The binding site on this bacterial BolA/IbaG family iron-sulfur metabolism protein mixes two kinds of chemistry. A helix presents the greasy side chains of methionines beside a histidine and an arginine, while the neighbouring strands offer polar side chains and exposed backbone. A binder has to cover the first while replacing the hydrogen bonds that the second would otherwise make with water.

Target sequence: MTPEQVKLRIQEKLGPGTEAEIIDLTGTMDHYQAIIISPSFEGKMMMEQHRMVMGTLQAEIDSGEVHALTMRTFSPDQYKKYIGG

Starting minibinder, 93 residues: MSRAEEVKEIIKRVAKKNGITKYKIKEVEEGGSRFAVLILTKNGKLSFLALDIDFNLDDEVEQLADEFIKEFKKSDEPVPYLFPEIIKKALQQ

A model of the two together, with the target as the first chain:
């Protein structure tokens, strides 16, 4: 998958207000670093936020098309605190 | 201290804080990223957490490890946090 395809999948599955920045570190289209901000993460622990993102790509993870997706996840409020200090 | 050592020390500190004395940490390279893989065992089953040494921040490493270990302690089933290719490499070491 291209980084744009990954971004669109995450936005589609996690719902409105979801923003994602996806980087294909190796150019191989199977390993990504991501920063994801979503209202759907509100009230959830970081492990659950990570599982929600992985769930958007579960078929590709299971098939081996996606080898790794490393991520930072934030609710909008968490992100404001992160950048505002 | 190298970044890999810093990440491993955070994981060790979190394990000690949570009373976990039996664990392994393995360093794995997959797709140009380096991972610290924390491995816990219960009832003959393995649970894995993979942390990106160069991408995850100290606070994220600490929080993910803490949440992972607490979930591990609550259940007899493996903690669901899986990337098969990283796990496969960790088991080959």
């Amino acid at each position: 998958m291209t980084p744009e395809q990954v971004k669109l999948r995450i936005q589609e599955k996690l719902g409105p207000g979801t923003e994602a920045e996806i980087i294909d570190l190796t150019g191989t289209m199977d390993h990504y670093q991501a920063i994801i901000i979503s209202p759907s993460f509100e009230g959830k622990m970081m492990m659950e936020q990570h599982r929600m993102v992985m769930g958007t790509l579960q078929a590709e993870i299971d098939s081996g098309e996606v080898h790794a997706l490393t991520m930072r996840t934030f609710s909008p409020d968490q992100y404001k605190k992160y950048i505002g200090g | 201290m190298s970044r890999a050592e810093e990440v491993k020390e955070i994981i060790k500190r979190v394990a000690k804080k949570n009373g976990i004395t039996k664990y392994k940490i393995k360093e794995v390279e997959e797709g140009g990223s380096r991972f610290a893989v924390l491995i816990l065992t219960k009832n003959g089953k393995l649970s894995f957490l993979a942390l990106d040494i160069d991408f995850n921040l100290d606070d994220e490493v600490e929080q993910l490890a803490d949440e992972f270990i607490k979930e591990f302690k609550k259940s007899d089933e493996p903690v669901p946090y899986l990337f098969p290719e990283i796990i496969k490499k960790a088991l080959q070491q």

All structures and changes in binding described here were predicted by computation, and none was measured. Each round was made from the best design so far and compared with it.

## Round 1: E60Y

E60, in the binder's second helix, lay against target M46 and R72. Tyrosine here was predicted to be harmful and was not kept. It retained both contacts and hydrogen-bonded to target H50 and the backbone of M71 and T73, but binder F55, N56 and L57 each lost a contact. Making room for the ring may have disturbed their loop.

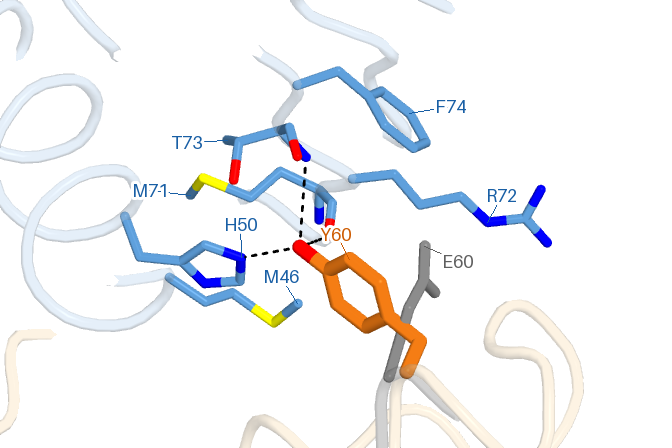
E60Y near target M46, H50 and R72, with the old side chain gray, the new one orange and target residues blue. The close-ups each come from a single predicted structure, whose polar contacts are dashed; the description keeps to bonds found in a majority of the models.

## Round 2: E60G/E71D

The binder's E60 touched target M46 and R72, and its E71 formed a salt bridge with target R51. The pair was predicted to be very harmful. D71 kept the bridge, but G60 only grazed M46, and binder N56 lost its hydrogen bond to the target M71 backbone. Glycine and aspartate both suit helices less than glutamate, so either could have contributed.

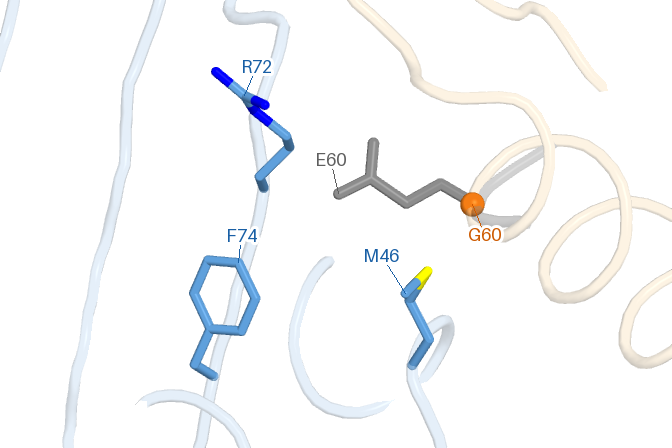
E60G beside target M46, R72 and F74.

## Round 3: I86V

I86, in the binder's third helix, only brushed target A68. Shortening it was predicted to be harmless but no improvement, so isoleucine stayed. Valine made no lasting contact, and binder E85 came away from target H67. Neither contact seems to have been worth much.

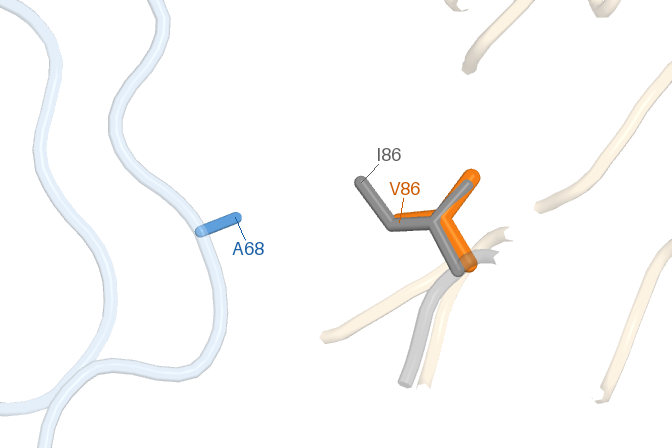
I86V beside target A68.

## Round 4: Y81L/E85R

Binder loop residue Y81 had no consistent partner, while E85 in the third helix rested on target H67. These replacements were predicted to be helpful, and both were carried forward. L81 likewise found no partner, but R85 added a hydrogen bond to H67. That bond is a plausible reason, though neither replacement was tried alone.

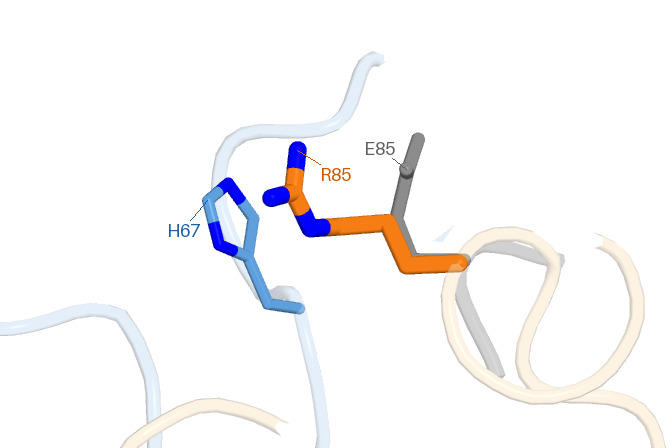
E85R beside target H67.

## Round 5: F55M/L57F

In the loop before the binder's second helix, F55 covered target Q33, A34, T70, M71 and R72 and made a backbone hydrogen bond to R72. Binder L57 met target R72 and Y82. Replacing both was predicted to be very harmful. M55 reached only Q33 and T70, F57 only R72, and the hydrogen bonds from binder positions 55 and 56 disappeared. Flexible methionine probably could not cover the strands as a flat ring did, although the bulkier F57 may share the blame.

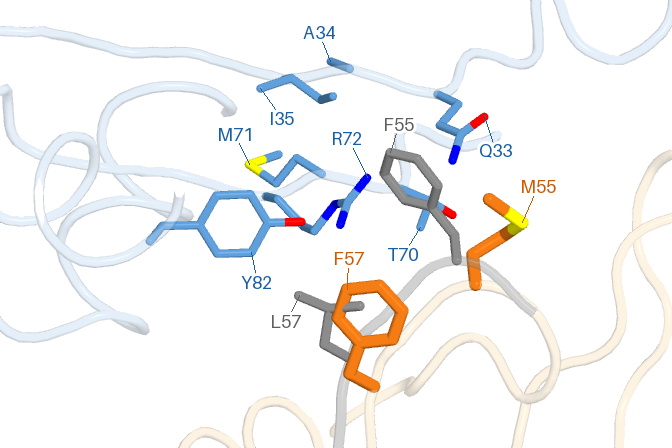
F55M/L57F with target Q33, A34, T70, M71, R72 and Y82.

## Round 6: E30S/E67F

Binder E30 touched target H31 and made a backbone hydrogen bond to it. Binder E67 lay along target M45, M46 and M47, hydrogen-bonding to the backbone of the last two. The predicted effect was severely harmful. S30 still bonded to H31, but F67 lost both backbone bonds, and binder F68 and E71 let go of target M47 and R51. E67 probably capped the start of the target helix, accepting hydrogen bonds from its free NH groups as phenylalanine cannot.

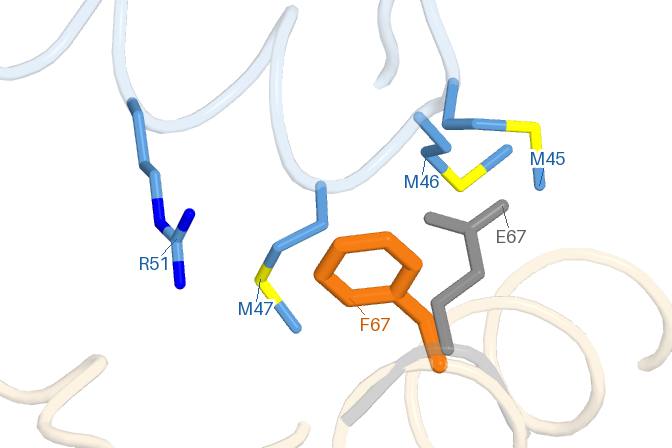
E67F with target M45, M46, M47 and R51.

## Round 7: L81W/L82Y

Binder L81 had no regular contact, and L82 skimmed target M54 and I61. Two aromatics were predicted to make little difference and were not adopted. W81 settled against target M47 and M54, and the new tyrosine brushed target Q58, I61 and D62. Binder L49 and P80 also gained contacts. The contacts do not explain why this extra packing brought nothing.

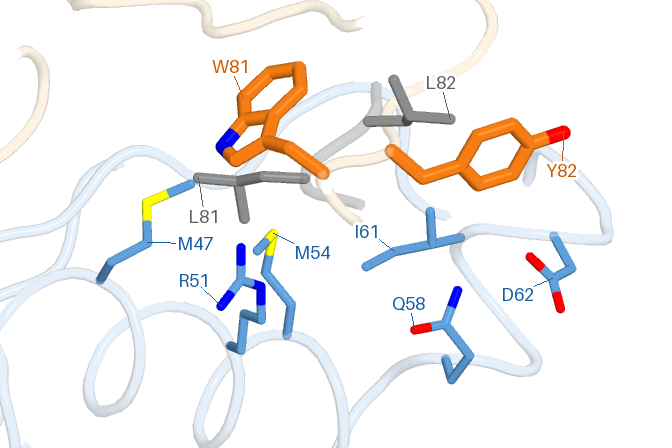
L81W/L82Y near target M47, M54, Q58, I61 and D62.

## Round 8: L82A

Binder L82 was still in marginal contact with target M54 and I61. Trimming it to alanine was predicted to be helpful, and this became the best design so far. A82 hardly reached M54, but binder P84 now met I61. Binder E71 traded its salt bridge for contact with target M47, which binder F68 left. A smaller side chain may have let the loop seat more comfortably.

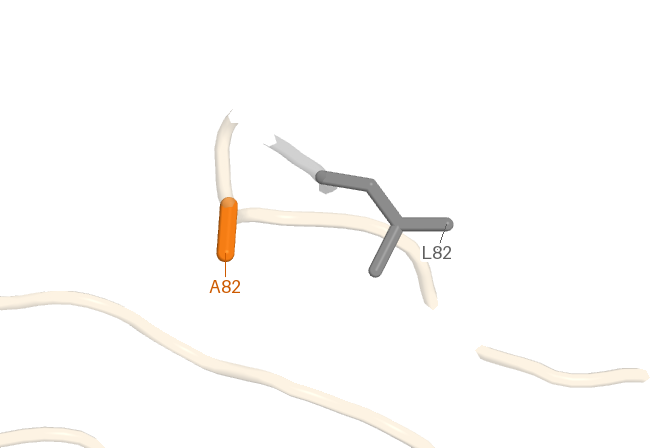
L82A in close-up, with no target residue near enough to be drawn.

## Round 9: E30D/N56E

The binder's E30 hydrogen-bonded to target H31, and its N56 to the backbone of target M71. Together the replacements were predicted to be harmful. D30 remained bonded to H31, whereas E56 lost the M71 bond and made only glancing contacts. Glutamate cannot donate a hydrogen bond as asparagine can, which may have outweighed new contacts made by binder D52 and F83.

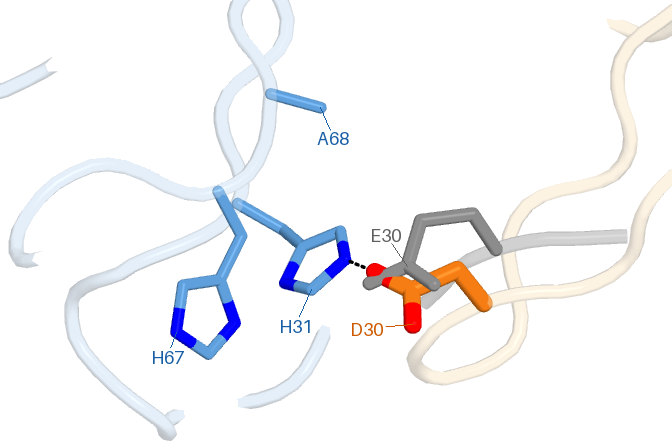
E30D near target H31, H67 and A68.

## Round 10: E67R/E71L

Binder E67 held the backbone of target M46 and M47, and binder E71 leaned on M47. Removing both acids was predicted to be very harmful. The variant could not be placed reliably on the target, so its contacts are unknown. Arginine would be a poor partner for the NH groups at a helix start, which fits the capping idea, though E71L may also have mattered.

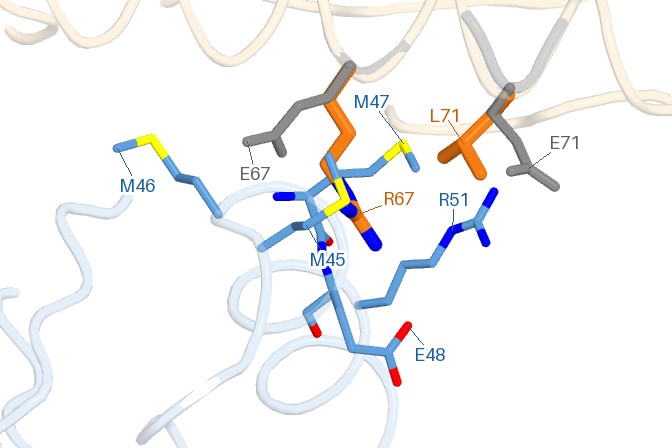
E67R/E71L laid onto the earlier design's pose, near target M45, M46, M47 and R51.

## Round 11: Q63Y

Q63, in the binder's second helix, sat against target M46. The prediction for tyrosine was a harmful change. Y63 touched the same methionine and nothing else shifted, so the contacts offer no explanation.

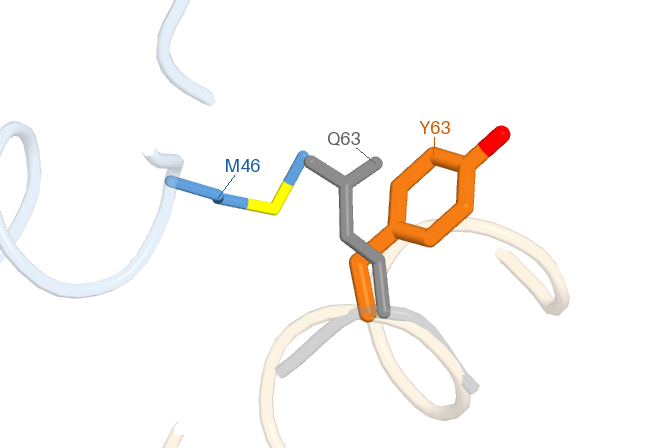
Q63Y beside target M46.

## Round 12: R85E/I86V

Binder R85 hydrogen-bonded to target H67, and binder I86 just reached target A68. This combination was predicted to be harmful. E85 touched H67 without bonding to it, and V86 had no stable contact. Since I86V alone had been harmless in an earlier design, losing the arginine is the likelier cause.

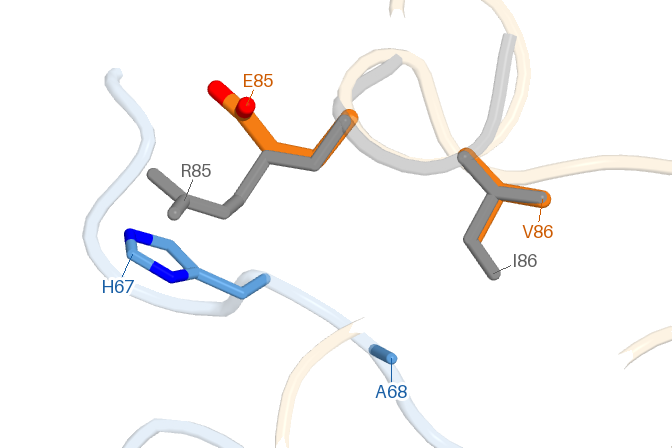
R85E/I86V beside target H67 and A68.

## Round 13: G31H/P80W

Binder G31 lay at the fringe of target L25, T26 and H31, and binder P80 at the fringe of target R51. Enlarging both was predicted to be harmless, with no gain to carry forward. The new histidine met T26, while W80 still only grazed R51. Binder E71 regained its salt bridge and L81 reached target H50, apparently without net benefit.

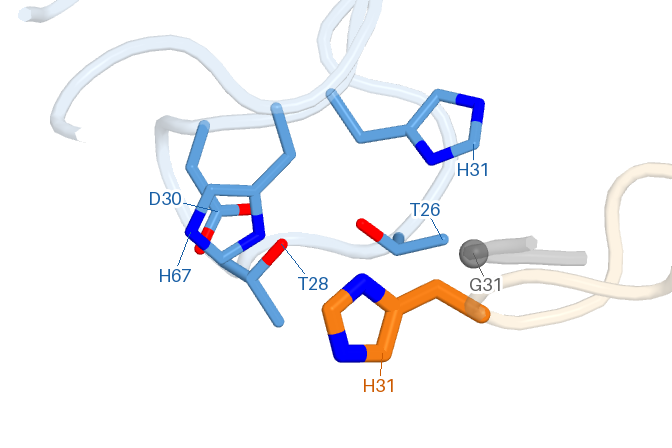
Binder G31H near target T26, T28, D30, H31 and H67.

## Round 14: G32L/P80I

Binder G32 had no lasting contact, and P80 scarcely met target R51. The pair was predicted to be helpful and entered the best design so far. L32 nestled against target L25 and T26, while I80 remained peripheral. Binder F68, E71 and L81 engaged target M47, R51 and H50 respectively, and binder R85 lost its hydrogen bond. The E71 and L81 contacts had also appeared in round 13 without benefit, so the new leucine's packing is an attractive explanation, though it was not isolated.

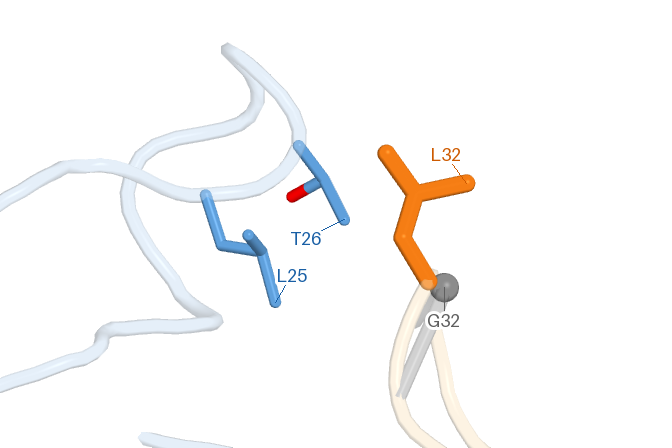
G32L beside target L25 and T26.

## Round 15: D52T/N56V

D52, on the binder's third strand, hydrogen-bonded to target T70, as binder N56 did to the target M71 backbone. A harmful effect was predicted. T52 still touched T70, but both bonds were gone, and binder L32, F55 and L57 each lost some packing. These polar links probably helped align the binder with the target strands.

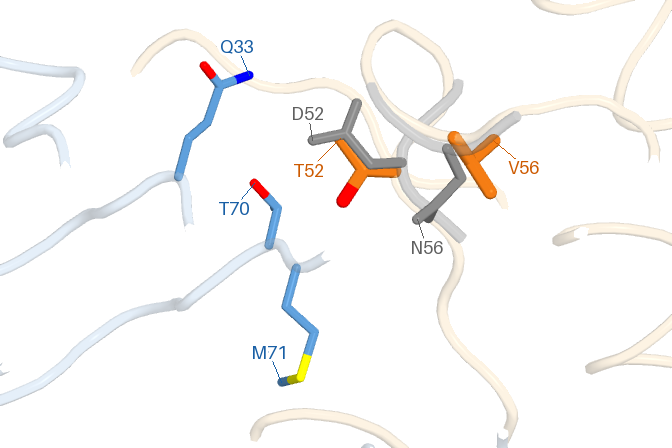
D52T/N56V with target Q33, T70 and M71.

## Round 16: F83N/R85E

Binder F83 sat among target M54, I61, H67, A68 and L69, and binder R85 rested on H67. The replacements were predicted to be neutral and were not kept. N83 touched A68 and hydrogen-bonded to the L69 backbone, E85 stayed on H67, and binder E30 and D52 gained contacts. The new backbone bond may have offset the lost ring. Unlike in round 12, R85 had no hydrogen bond to lose.

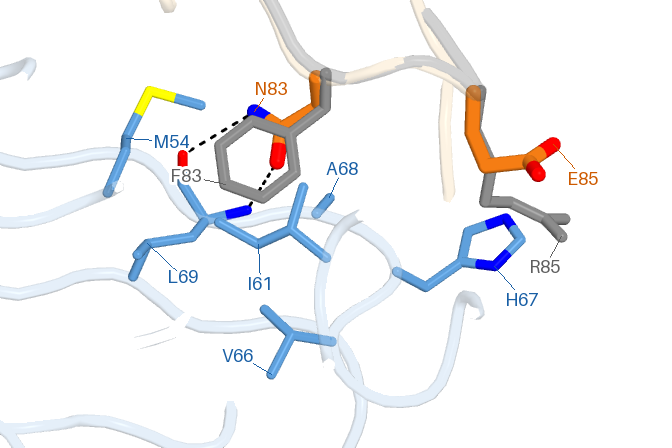
F83N/R85E with target M54, I61, H67, A68 and L69.

## Round 17: L57M/F68W

The binder's L57 touched target R72 and Y82, and its F68 touched target M47. This change was predicted to be harmless, leaving the best design so far as it was. W68 stayed on M47 and M57 only brushed R72. Binder F55 lost its backbone bond to R72, but binder E60 formed a salt bridge with that arginine, perhaps in compensation.

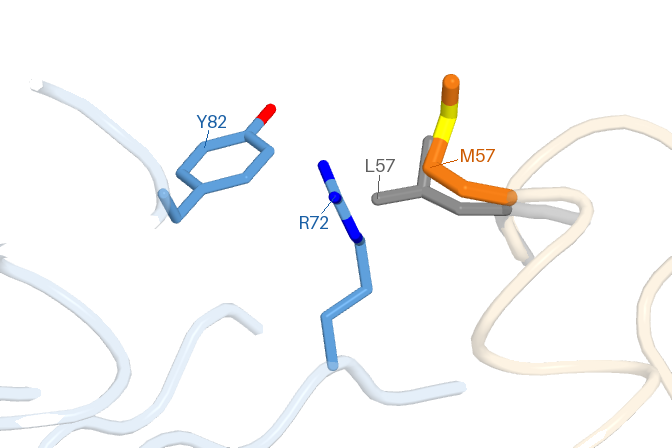
L57M beside target R72 and Y82.

## Round 18: V79L

Binder loop residue V79 made faint contact with target R51. Leucine was predicted to be neither helpful nor harmful and was not retained. It only skimmed target M47 and R51, probably too lightly to matter.

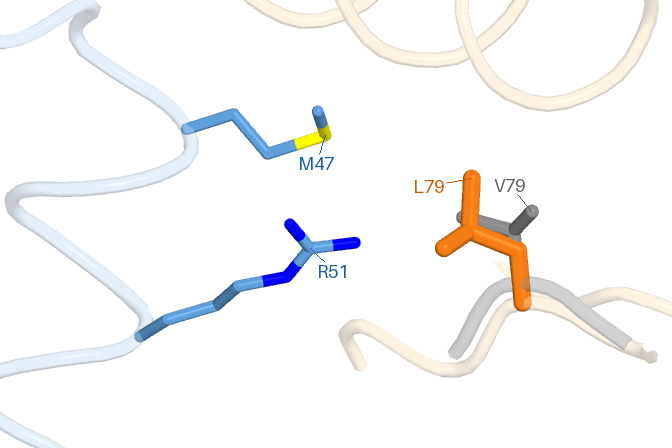
V79L near target M47 and R51.

## The resulting design

The best design overall came from round 14 and carried G32L/P80I/Y81L/L82A/E85R. It was predicted to bind far better than the start, with a confidently modelled interface.

Final sequence: MSRAEEVKEIIKRVAKKNGITKYKIKEVEEGLSRFAVLILTKNGKLSFLALDIDFNLDDEVEQLADEFIKEFKKSDEPVILAFPRIIKKALQQ

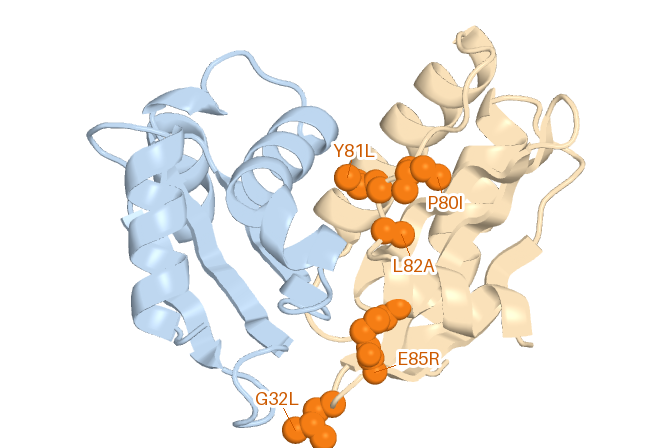
The final complex, with the target pale blue, the binder pale orange and side chains that differ from the start as orange spheres.

## What this target wants

The predictions favored a binder that pairs with exposed target backbone and packs around those bonds. At the start of the target's methionine-rich helix, this meant glutamate at binder position 67, with L64 and an aromatic at 68 against the methionines. Along the target strands it meant binder F55, a leucine or similar chain at 57, and the hydrogen-bonding D52 and N56.

At the edges, the favored binder had leucine at 32 against target L25 and T26, a small residue at 82, and arginine at 85 facing target H67. Of these, only L82A was tested alone, and the arginine was not always needed. Binder F83 covered a broad patch, yet a backbone-bonding asparagine was tolerated there alongside R85E.

The predictions argued against tyrosine at binder positions 60 and 63, and against variants that removed E67, F55 or E60. Every variant that broke the bond from binder N56 to target M71 was predicted to bind worse, while extra contacts from large aromatics brought no predicted gain.